Student: The target is a competence protein from Priestia, possibly just one domain of it: MTNDENYQVGLTTKALIPMNDPVHCTKVLDEAGEYMLSKTCKQLLEEACIRELSTFKGSIAAVRKLFPYKQLTPLVISRSQAIIAFPTSSPNDYSCAWIFSSHVHTSHTLATVDPTSMLIHFKDGTFIPVKLSYYSLEKKLARAAVIRNYCLESPVVLA

The starting minibinder is: SDALDELIADYTPKQQKNAVKSARPNFYAGMSKRIILHEVRLVLKHSDDPEVIALARELKAEVLAAIAAGGDDGADDQ

The predicted pose of the binder on its target:
């Protein structure tokens, strides 16, 4: 058992991957390494939103009002740090992973024999497979980039 | 592909090491052996770091042995 129960989603988080393990619910990919946690992806994301004085549901609702992204809406965890994660499927699916878009370098079609799978390369050189088509992944990355640009170019006046 | 080659060509030694370290659990989790081999070969093509080269050669040998034993990602699953 790892002693990772105090892990907090933050700027160095690259991905949250649900696990089919009796003890661990989430594998966290972080710039510092991998962590195996008993908390679910949803629990980790909700805790992160709360630390930013927000909620998961509230952040999704805000994005939906500002952008025409009604399905599989990217989650803004931190506007000030531009921490944005997108789901790989419905957030209610047991197999839904969360990818932190600022850590993604590019996506590649190395899994061309399986058009429903892609390989994500993170900026630090690590890579993972995701069960998304090329079009679906590019769409999710593009949407996350638009939202991130909004956070960076039009910062809310913090008075 | 050419896009992956260009990506890996710009890797620092740390990124090269991370790629090899990331490839190993993906290999054990059942990712295509040919995809893993391609990643590892590209790292070896572009690396001058002795630690990276040693790690990559070790993984390459494991993948090639698995391919030789008839365990491939479906290309040999006739």
């Amino acid at each position: 058992m790892t002693n990772d129960e105090n892990y907090q989603v933050g700027l160095t988080t690259k991905a949250l991957i649900p696990m089919n393990d009796p003890v661990h619910c989430t594998k966290v990919l972080d710039e510092a390494g991998e962590y195996m946690l008993s908390k679910t992806c949803k629990q980790l994301l909700e805790e992160a939103c709360i630390r930013e004085l927000s909620t998961f549901k509230g952040s999704i609702a805000a994005v939906r009002k500002l952008f025409p992204y009604k399905q599989l809406t990217p989650l803004v965890i931190s506007r000030s740090q531009a921490i944005i994660a997108f789901p790989t499927s419905s957030p209610n699916d047991y197999s839904c992973a969360w990818i932190f878009s600022s850590h993604v370098h590019t996506s590649h079609t190395l899994a061309t024999v399986d058009p429903t799978s892609m390989l994500i390369h993170f900026k630090d050189g690590t890579f993972i497979p995701v069960k998304l088509s090329y079009y679906s992944l590019e769409k999710k990355l593009a949407r996350a980039a638009v939202i991130r640009n909004y956070c960076l170019e039009s910062p809310v006046v913090l008075a | 592909s050419d896009a992956l080659d260009e990506l890996i060509a710009d890797y620092t030694p740390k990124q090269q090491k991370n790629a090899v370290k990331s490839a190993r659990p993906n290999f054990y989790a059942g990712m295509s052996k040919r995809i893993i081999l391609h990643e590892v070969r590209l790292v070896l093509k572009h690396s001058d770091d002795p630690e990276v080269i040693a790690l990559a050669r070790e993984l390459k040998a494991e993948v090639l042995a698995a391919i030789a034993a008839g365990g491939d990602d479906g290309a040999d699953d006739q």

Tutor: All the structures and effects discussed here are computed predictions of the binding interface, not measurements.

Student: What does Tyr11Met do to the binder?

Tutor: It makes a much poorer predicted binder. Tyr11, in the loop after the first helix, lies against the target's Gly125, and with methionine the complex cannot be modelled reliably. Glycine leaves the backbone exposed, and a flat ring may cover it better than a flexible chain.

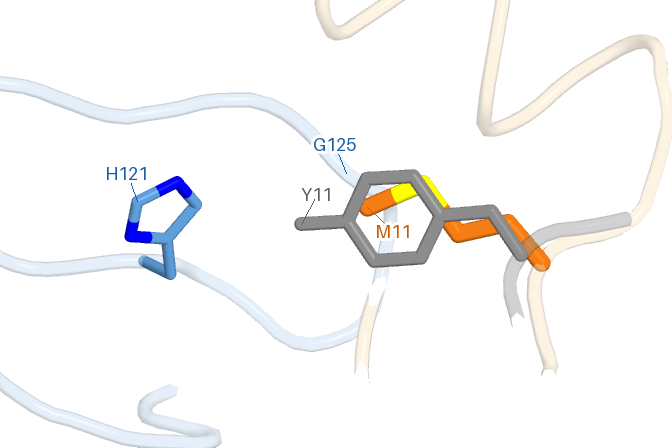
Tyr11Met near the target's His121 and Gly125, with the old side chain gray, the new one orange and target residues blue. Each close-up shows one of several predicted models, with close polar atoms joined by dashes; the text counts only contacts that most of the models share.

Student: And Ala3Gln, in the first helix?

Tutor: Predicted binding is essentially unchanged. Alanine grazes the target's His108, while the longer glutamine rests against its Leu110. The extra reach brings no clear benefit, so the starting design remains the current lead.

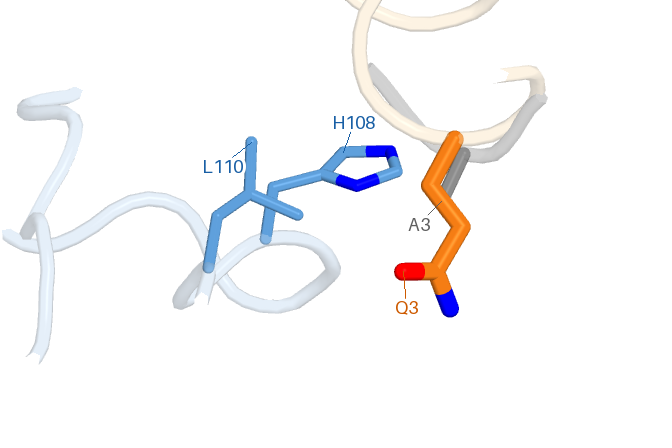
Ala3Gln with the target's His108 and Leu110.

Student: What about Leu4Lys, next door?

Tutor: That is predicted to diminish binding sharply. Leu4 sits against the target's Leu110 and His121, whereas the lysine variant has no dependable placement. A charged group is probably unwelcome beside those largely nonpolar surfaces.

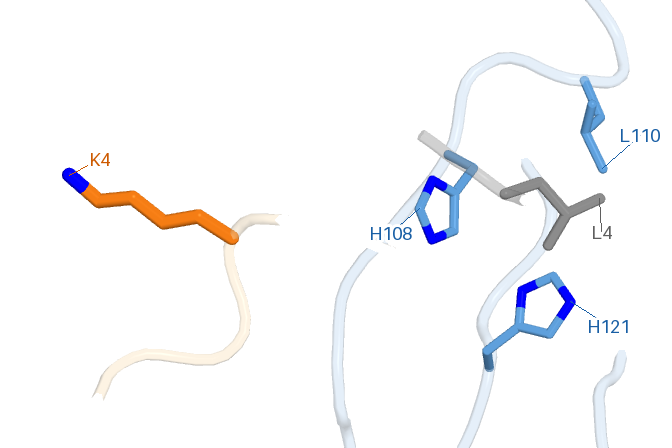
Leu4Lys overlaid on the earlier pose, with the target's His108, Leu110 and His121.

Student: How does Leu7Gln/Ile36Val fare?

Tutor: It is a far poorer predicted binder, and it docks differently. In the current lead, Leu7 meets the target's His105, His108 and His121, and Ile36, in the third helix, meets its Phe127. In the variant, Gln7 has no lasting partner and Val36 lies against the target's Ala142. Both substitutions reduce hydrophobic surface, so either could be responsible.

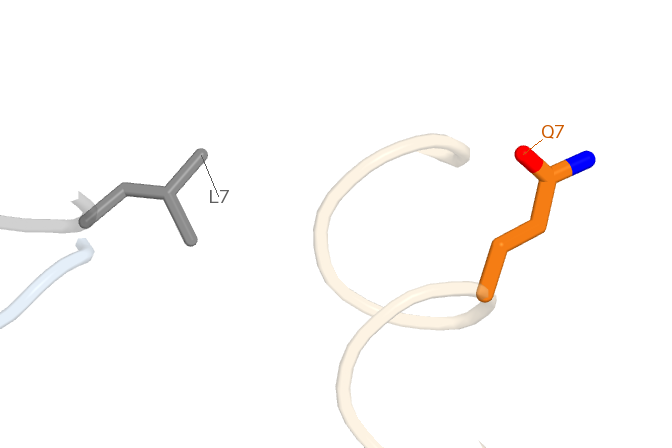
Leu7Gln with the old binder overlaid on the new pose, and no target residue near enough to draw.

Student: And Leu4Val/Ile36Ser?

Tutor: Predicted binding drops steeply, with no trustworthy arrangement of the two proteins. Valine may be too short for Leu4's contacts with the target's Leu110 and His121, and serine offers little to its Phe127. Both also favor helices less than the residues they replace. Their effects cannot be separated.

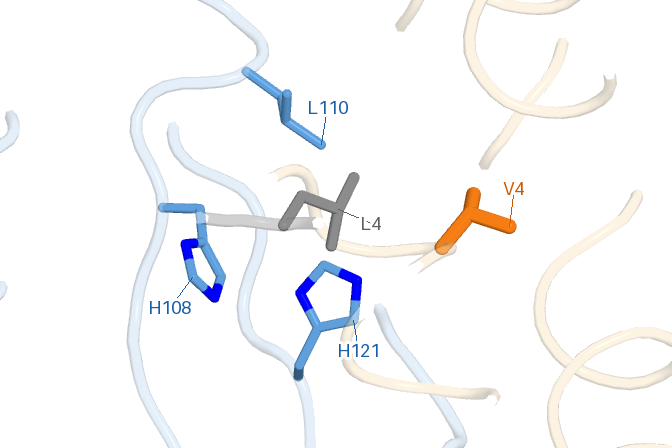
Leu4Val overlaid on the earlier pose, with the target's His108, Leu110 and His121.

Student: What happens with His38Lys/Glu39Ala, in the third helix?

Tutor: The pair is predicted to boost binding and becomes the current lead. Neither residue at position 38 consistently reaches the target. Glu39 hydrogen-bonds to the target's His121 and lies against that ring and Phe127. Alanine gives this up, and the binder's Leu4 also loses His121. Perhaps partly burying a carboxylate costs more than its hydrogen bond repays, although Lys38 could also contribute.

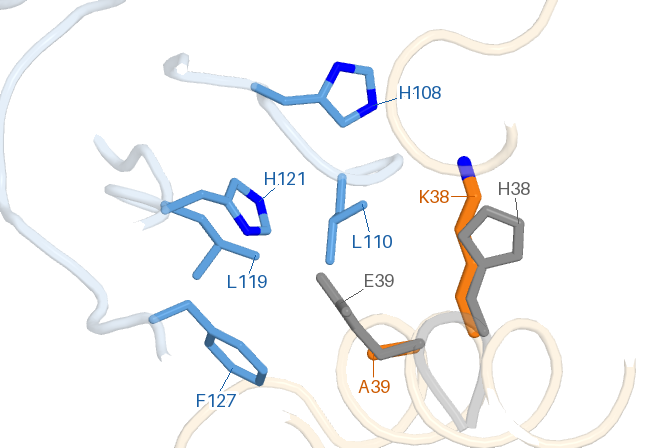
His38Lys/Glu39Ala with the target's Leu110, Leu119, His121 and Phe127.

Student: Building on that, what does Ala23Ser/Lys38Arg do?

Tutor: It gives a much poorer predicted binder whose position on the target is uncertain. Ala23, in the second helix, touches the target's Phe127, while Lys38 has no regular partner. A hydroxyl beside that aromatic ring is the likelier problem, but arginine cannot be ruled out.

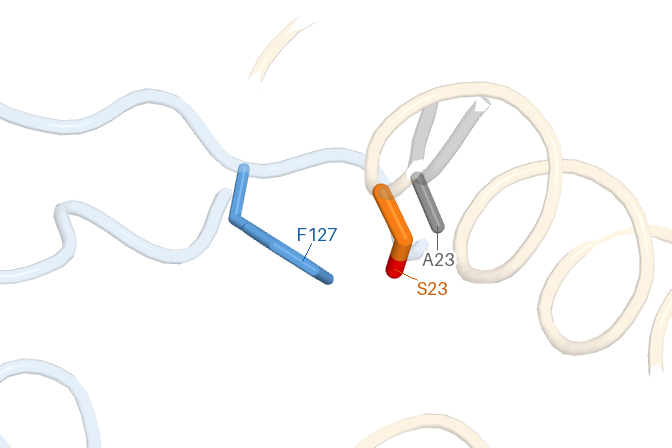
Ala23Ser beside the target's Phe127.

Student: What about Ile35Leu, in the third helix?

Tutor: It is predicted to diminish binding greatly. Isoleucine only brushes the target's Ala111, Thr112 and Leu119, and leucine presses more fully against the latter two. The contacts do not explain the loss, though isoleucine's branching close to the backbone may matter.

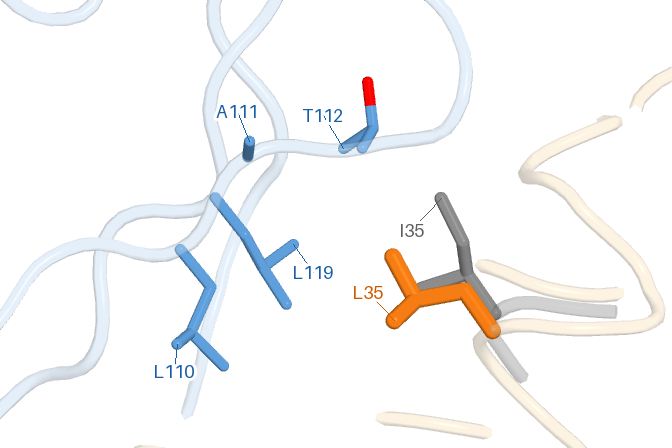
Ile35Leu with the target's Ala111, Thr112 and Leu119.

Student: And Asn18Gln/Ile35Met?

Tutor: This variant is a far poorer predicted binder, with no credible docking. Asn18, in the second helix, hydrogen-bonds to the backbone of the target's Asp124 and lies along Gly125 and Thr126. Glutamine's extra carbon could misplace the amide, while methionine removes the branched shape at 35. Either might do the damage.

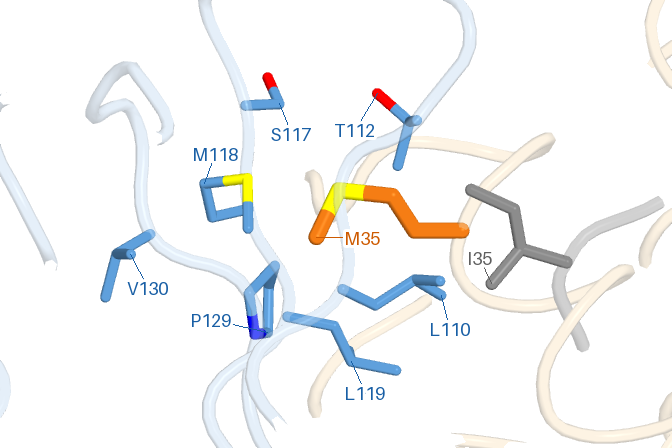
Ile35Met with the target's Leu110, Thr112, Leu119 and Pro129.

Student: How about Gln15Asn/Ala19Ser, both in the second helix?

Tutor: Together they are predicted to diminish binding severely, and the model finds no convincing fit. Gln15 hydrogen-bonds to the backbone of the target's Lys123 and rests against Asp124 and Gly125, so asparagine may fall short. Serine also adds polarity where Ala19 skims the target's Gly125 and Phe127, leaving the cause open.

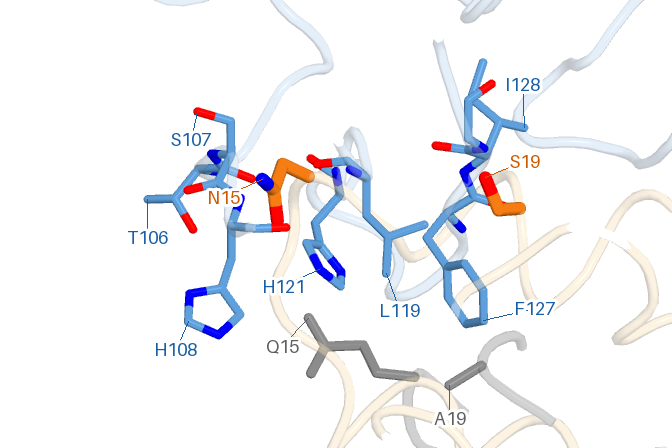
Gln15Asn/Ala19Ser overlaid on the earlier pose, with the target's His108, Leu119, His121 and Phe127.

Student: What does Gln15Arg do by itself?

Tutor: It too yields a much poorer predicted binder that cannot be placed with confidence. Arginine might seem a good partner for the target's Asp124, but Gln15's hydrogen bond is to the backbone of Lys123. Taken with the asparagine variant, this suggests the site needs glutamine's particular length and neutral amide.

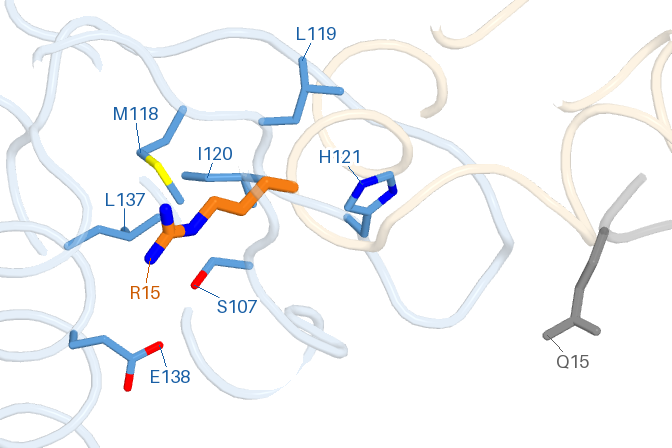
Gln15Arg overlaid on the earlier pose, with the target's Leu119, Ile120 and His121.

Student: And Ala39Leu?

Tutor: That is a better predicted binder, and it takes over as the current lead. Alanine makes no lasting contact, whereas leucine reaches the target's Phe127 as the binder's Ile36 eases away from it. Leucine plausibly succeeds by covering the ring without the charge that glutamate brings.

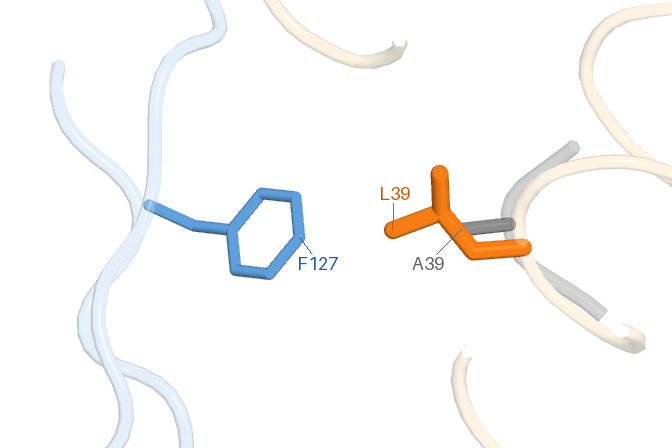
Ala39Leu beside the target's Phe127.

Student: What follows from Leu39Ser/Ala75Gly?

Tutor: Predicted binding falls a long way. Serine loses the contact with the target's Phe127, and glycine, in the binder's tail, loses a faint one with Val113. The binder's Leu7, Ile35 and Ile36 gain contacts with the target's Thr106, Leu110 and Phe127 respectively, but evidently do not compensate. Losing leucine is the natural suspect, though this pair alone cannot show it.

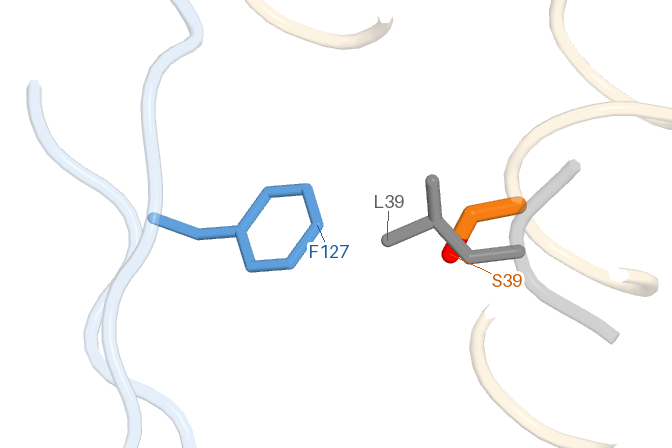
Leu39Ser beside the target's Phe127.

Student: And Pro25Thr/Ala75Gly?

Tutor: This combination is predicted to boost binding, and both substitutions enter the current lead. Pro25 grazes the target's Glu34, threonine lightly touches both Lys27 and Glu34, and Gly75 again slips away from the target's Val113. Such faint contacts explain little. Replacing proline may relax the second helix, but neither substitution can be credited alone. Gly75 is tolerated here, which points further to Ser39 as the previous variant's problem.

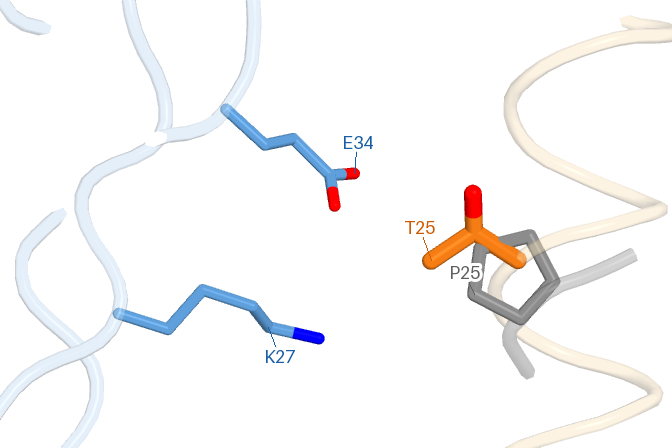
Pro25Thr with the target's Lys27 and Glu34.

Student: What is the effect of Asn18Ser/Ile36Tyr?

Tutor: It produces a far poorer predicted binder. Serine keeps the hydrogen bond to the backbone of the target's Asp124 and the contact with Gly125, but no longer reaches Thr126. Tyrosine leans on the target's Phe127, which Ile36 now only brushes, and the binder's Met31 loses that ring. Either thinner coverage at 18 or crowding at 36 could account for it.

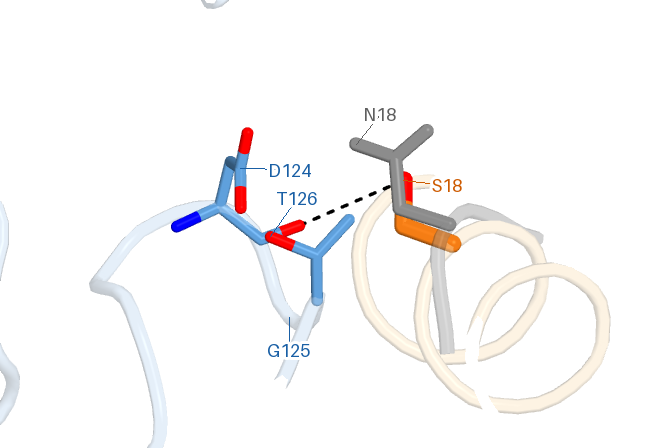
Asn18Ser with the target's Asp124, Gly125 and Thr126.

Student: How does Lys14His/Ser32Glu compare?

Tutor: Predicted binding stays about level, so neither is kept. Before and after, position 14 in the second helix just skims the target's Asp124, and loop position 32 just skims its Ala111 and Thr112. Both seem peripheral enough to accept these changes in charge.

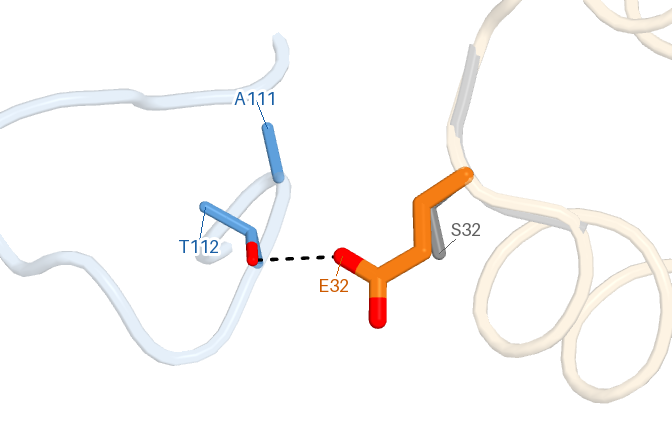
Ser32Glu with the target's Ala111 and Thr112.

Student: What about Leu4Met?

Tutor: It makes no appreciable difference to predicted binding, and Leu4 stays. In the current lead, leucine rests against the target's Thr109, and methionine does likewise. Alongside the lysine and valine variants, this suggests a preference for a fairly long, uncharged, hydrophobic side chain.

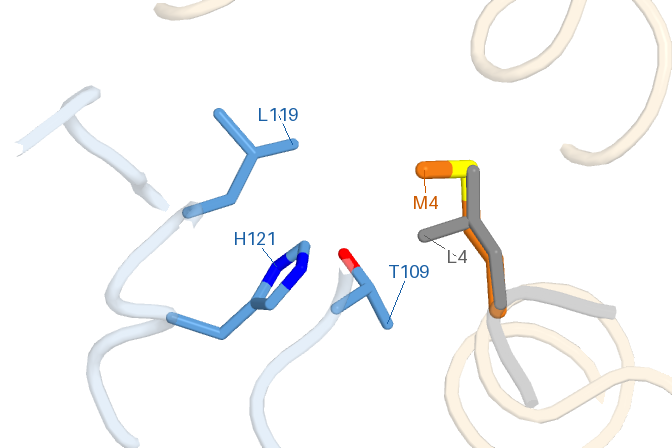
Leu4Met with the target's Thr109, Leu119 and His121.

Student: And Ile35Arg?

Tutor: It is a poorer predicted binder. Ile35 now sits against the target's Ala111 and Thr112. Arginine trades Ala111 for Leu119 and hydrogen-bonds to the target's Ser117, while the binder's Leu4 loses Thr109. Since the leucine and methionine variants also fare badly, isoleucine's shape seems more valuable than added reach or a new hydrogen bond.

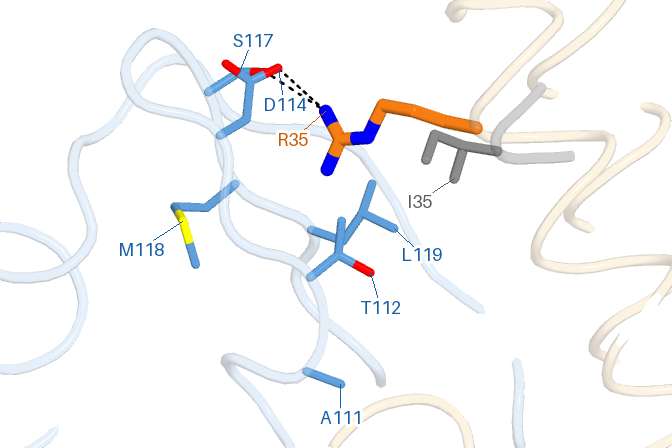
Ile35Arg with the target's Ala111, Thr112, Ser117 and Leu119.

Student: What does Ser22Gly/Ser32His do?

Tutor: The pair is predicted to diminish binding drastically, leaving no reliable model of the complex. Ser22 lies against the target's Thr126 and Phe127 and hydrogen-bonds to the backbone of Phe127. Glycine removes that side chain and may loosen the second helix. Position 32 accepts glutamate, so Gly22 is the likelier cause, though histidine is not tested alone.

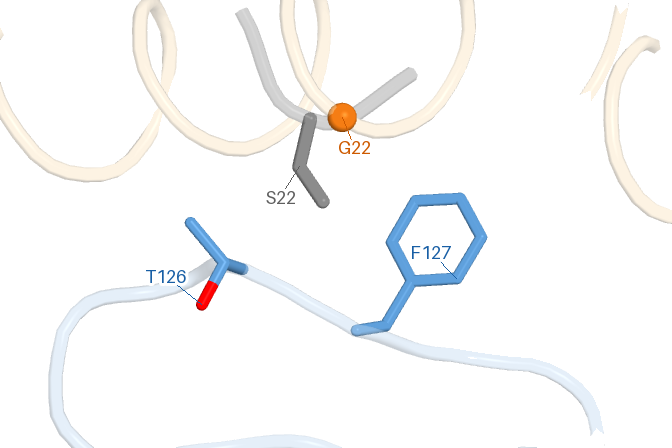
Ser22Gly with the target's Thr126 and Phe127.

Student: Which design comes out best overall?

Tutor: The one carrying Pro25Thr/His38Lys/Glu39Leu/Ala75Gly. It is a far better predicted binder than the starting design, and its interface is modelled with confidence. Its sequence is: SDALDELIADYTPKQQKNAVKSARTNFYAGMSKRIILKLVRLVLKHSDDPEVIALARELKAEVLAAIAAGGDDGGDDQ

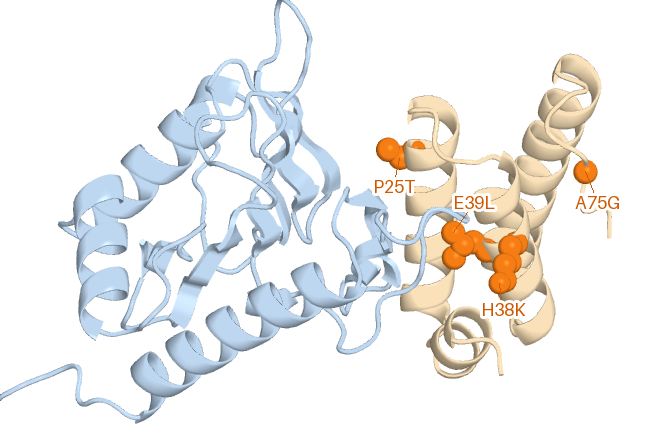
The final complex, with the target pale blue, the binder pale orange and side chains that differ from the start shown as orange spheres.

Student: So what does this target want from a binder?

Tutor: The predictions favor polar side chains of the right length along the target's backbone from Lys123 to Phe127. The binder's Gln15 hydrogen-bonds to Lys123, Asn18 to Asp124, and Ser22 and Asn26 to Phe127, while Tyr11's ring covers Gly125.

They also favor nonpolar company for the target's Phe127, supplied by the binder's Ala23, Met31 and Leu39, with Met31 also reaching Leu119 and Pro129. Nearby, the binder's Leu7 meets the target's His105 and His121, leucine or methionine at 4 meets Thr109, and isoleucine at 35 suits Ala111 and Thr112. Binder positions 3, 14 and 32 appear more forgiving.

The predictions argue against charge at binder positions 4 and 15, replacing Tyr11 or Ile35, and probably polar side chains at 39. Resizing the hydrogen-bonding residues or changing Ile36 also looks risky, though most of that evidence comes from paired substitutions. An extra contact or hydrogen bond is not by itself enough to improve predicted binding here.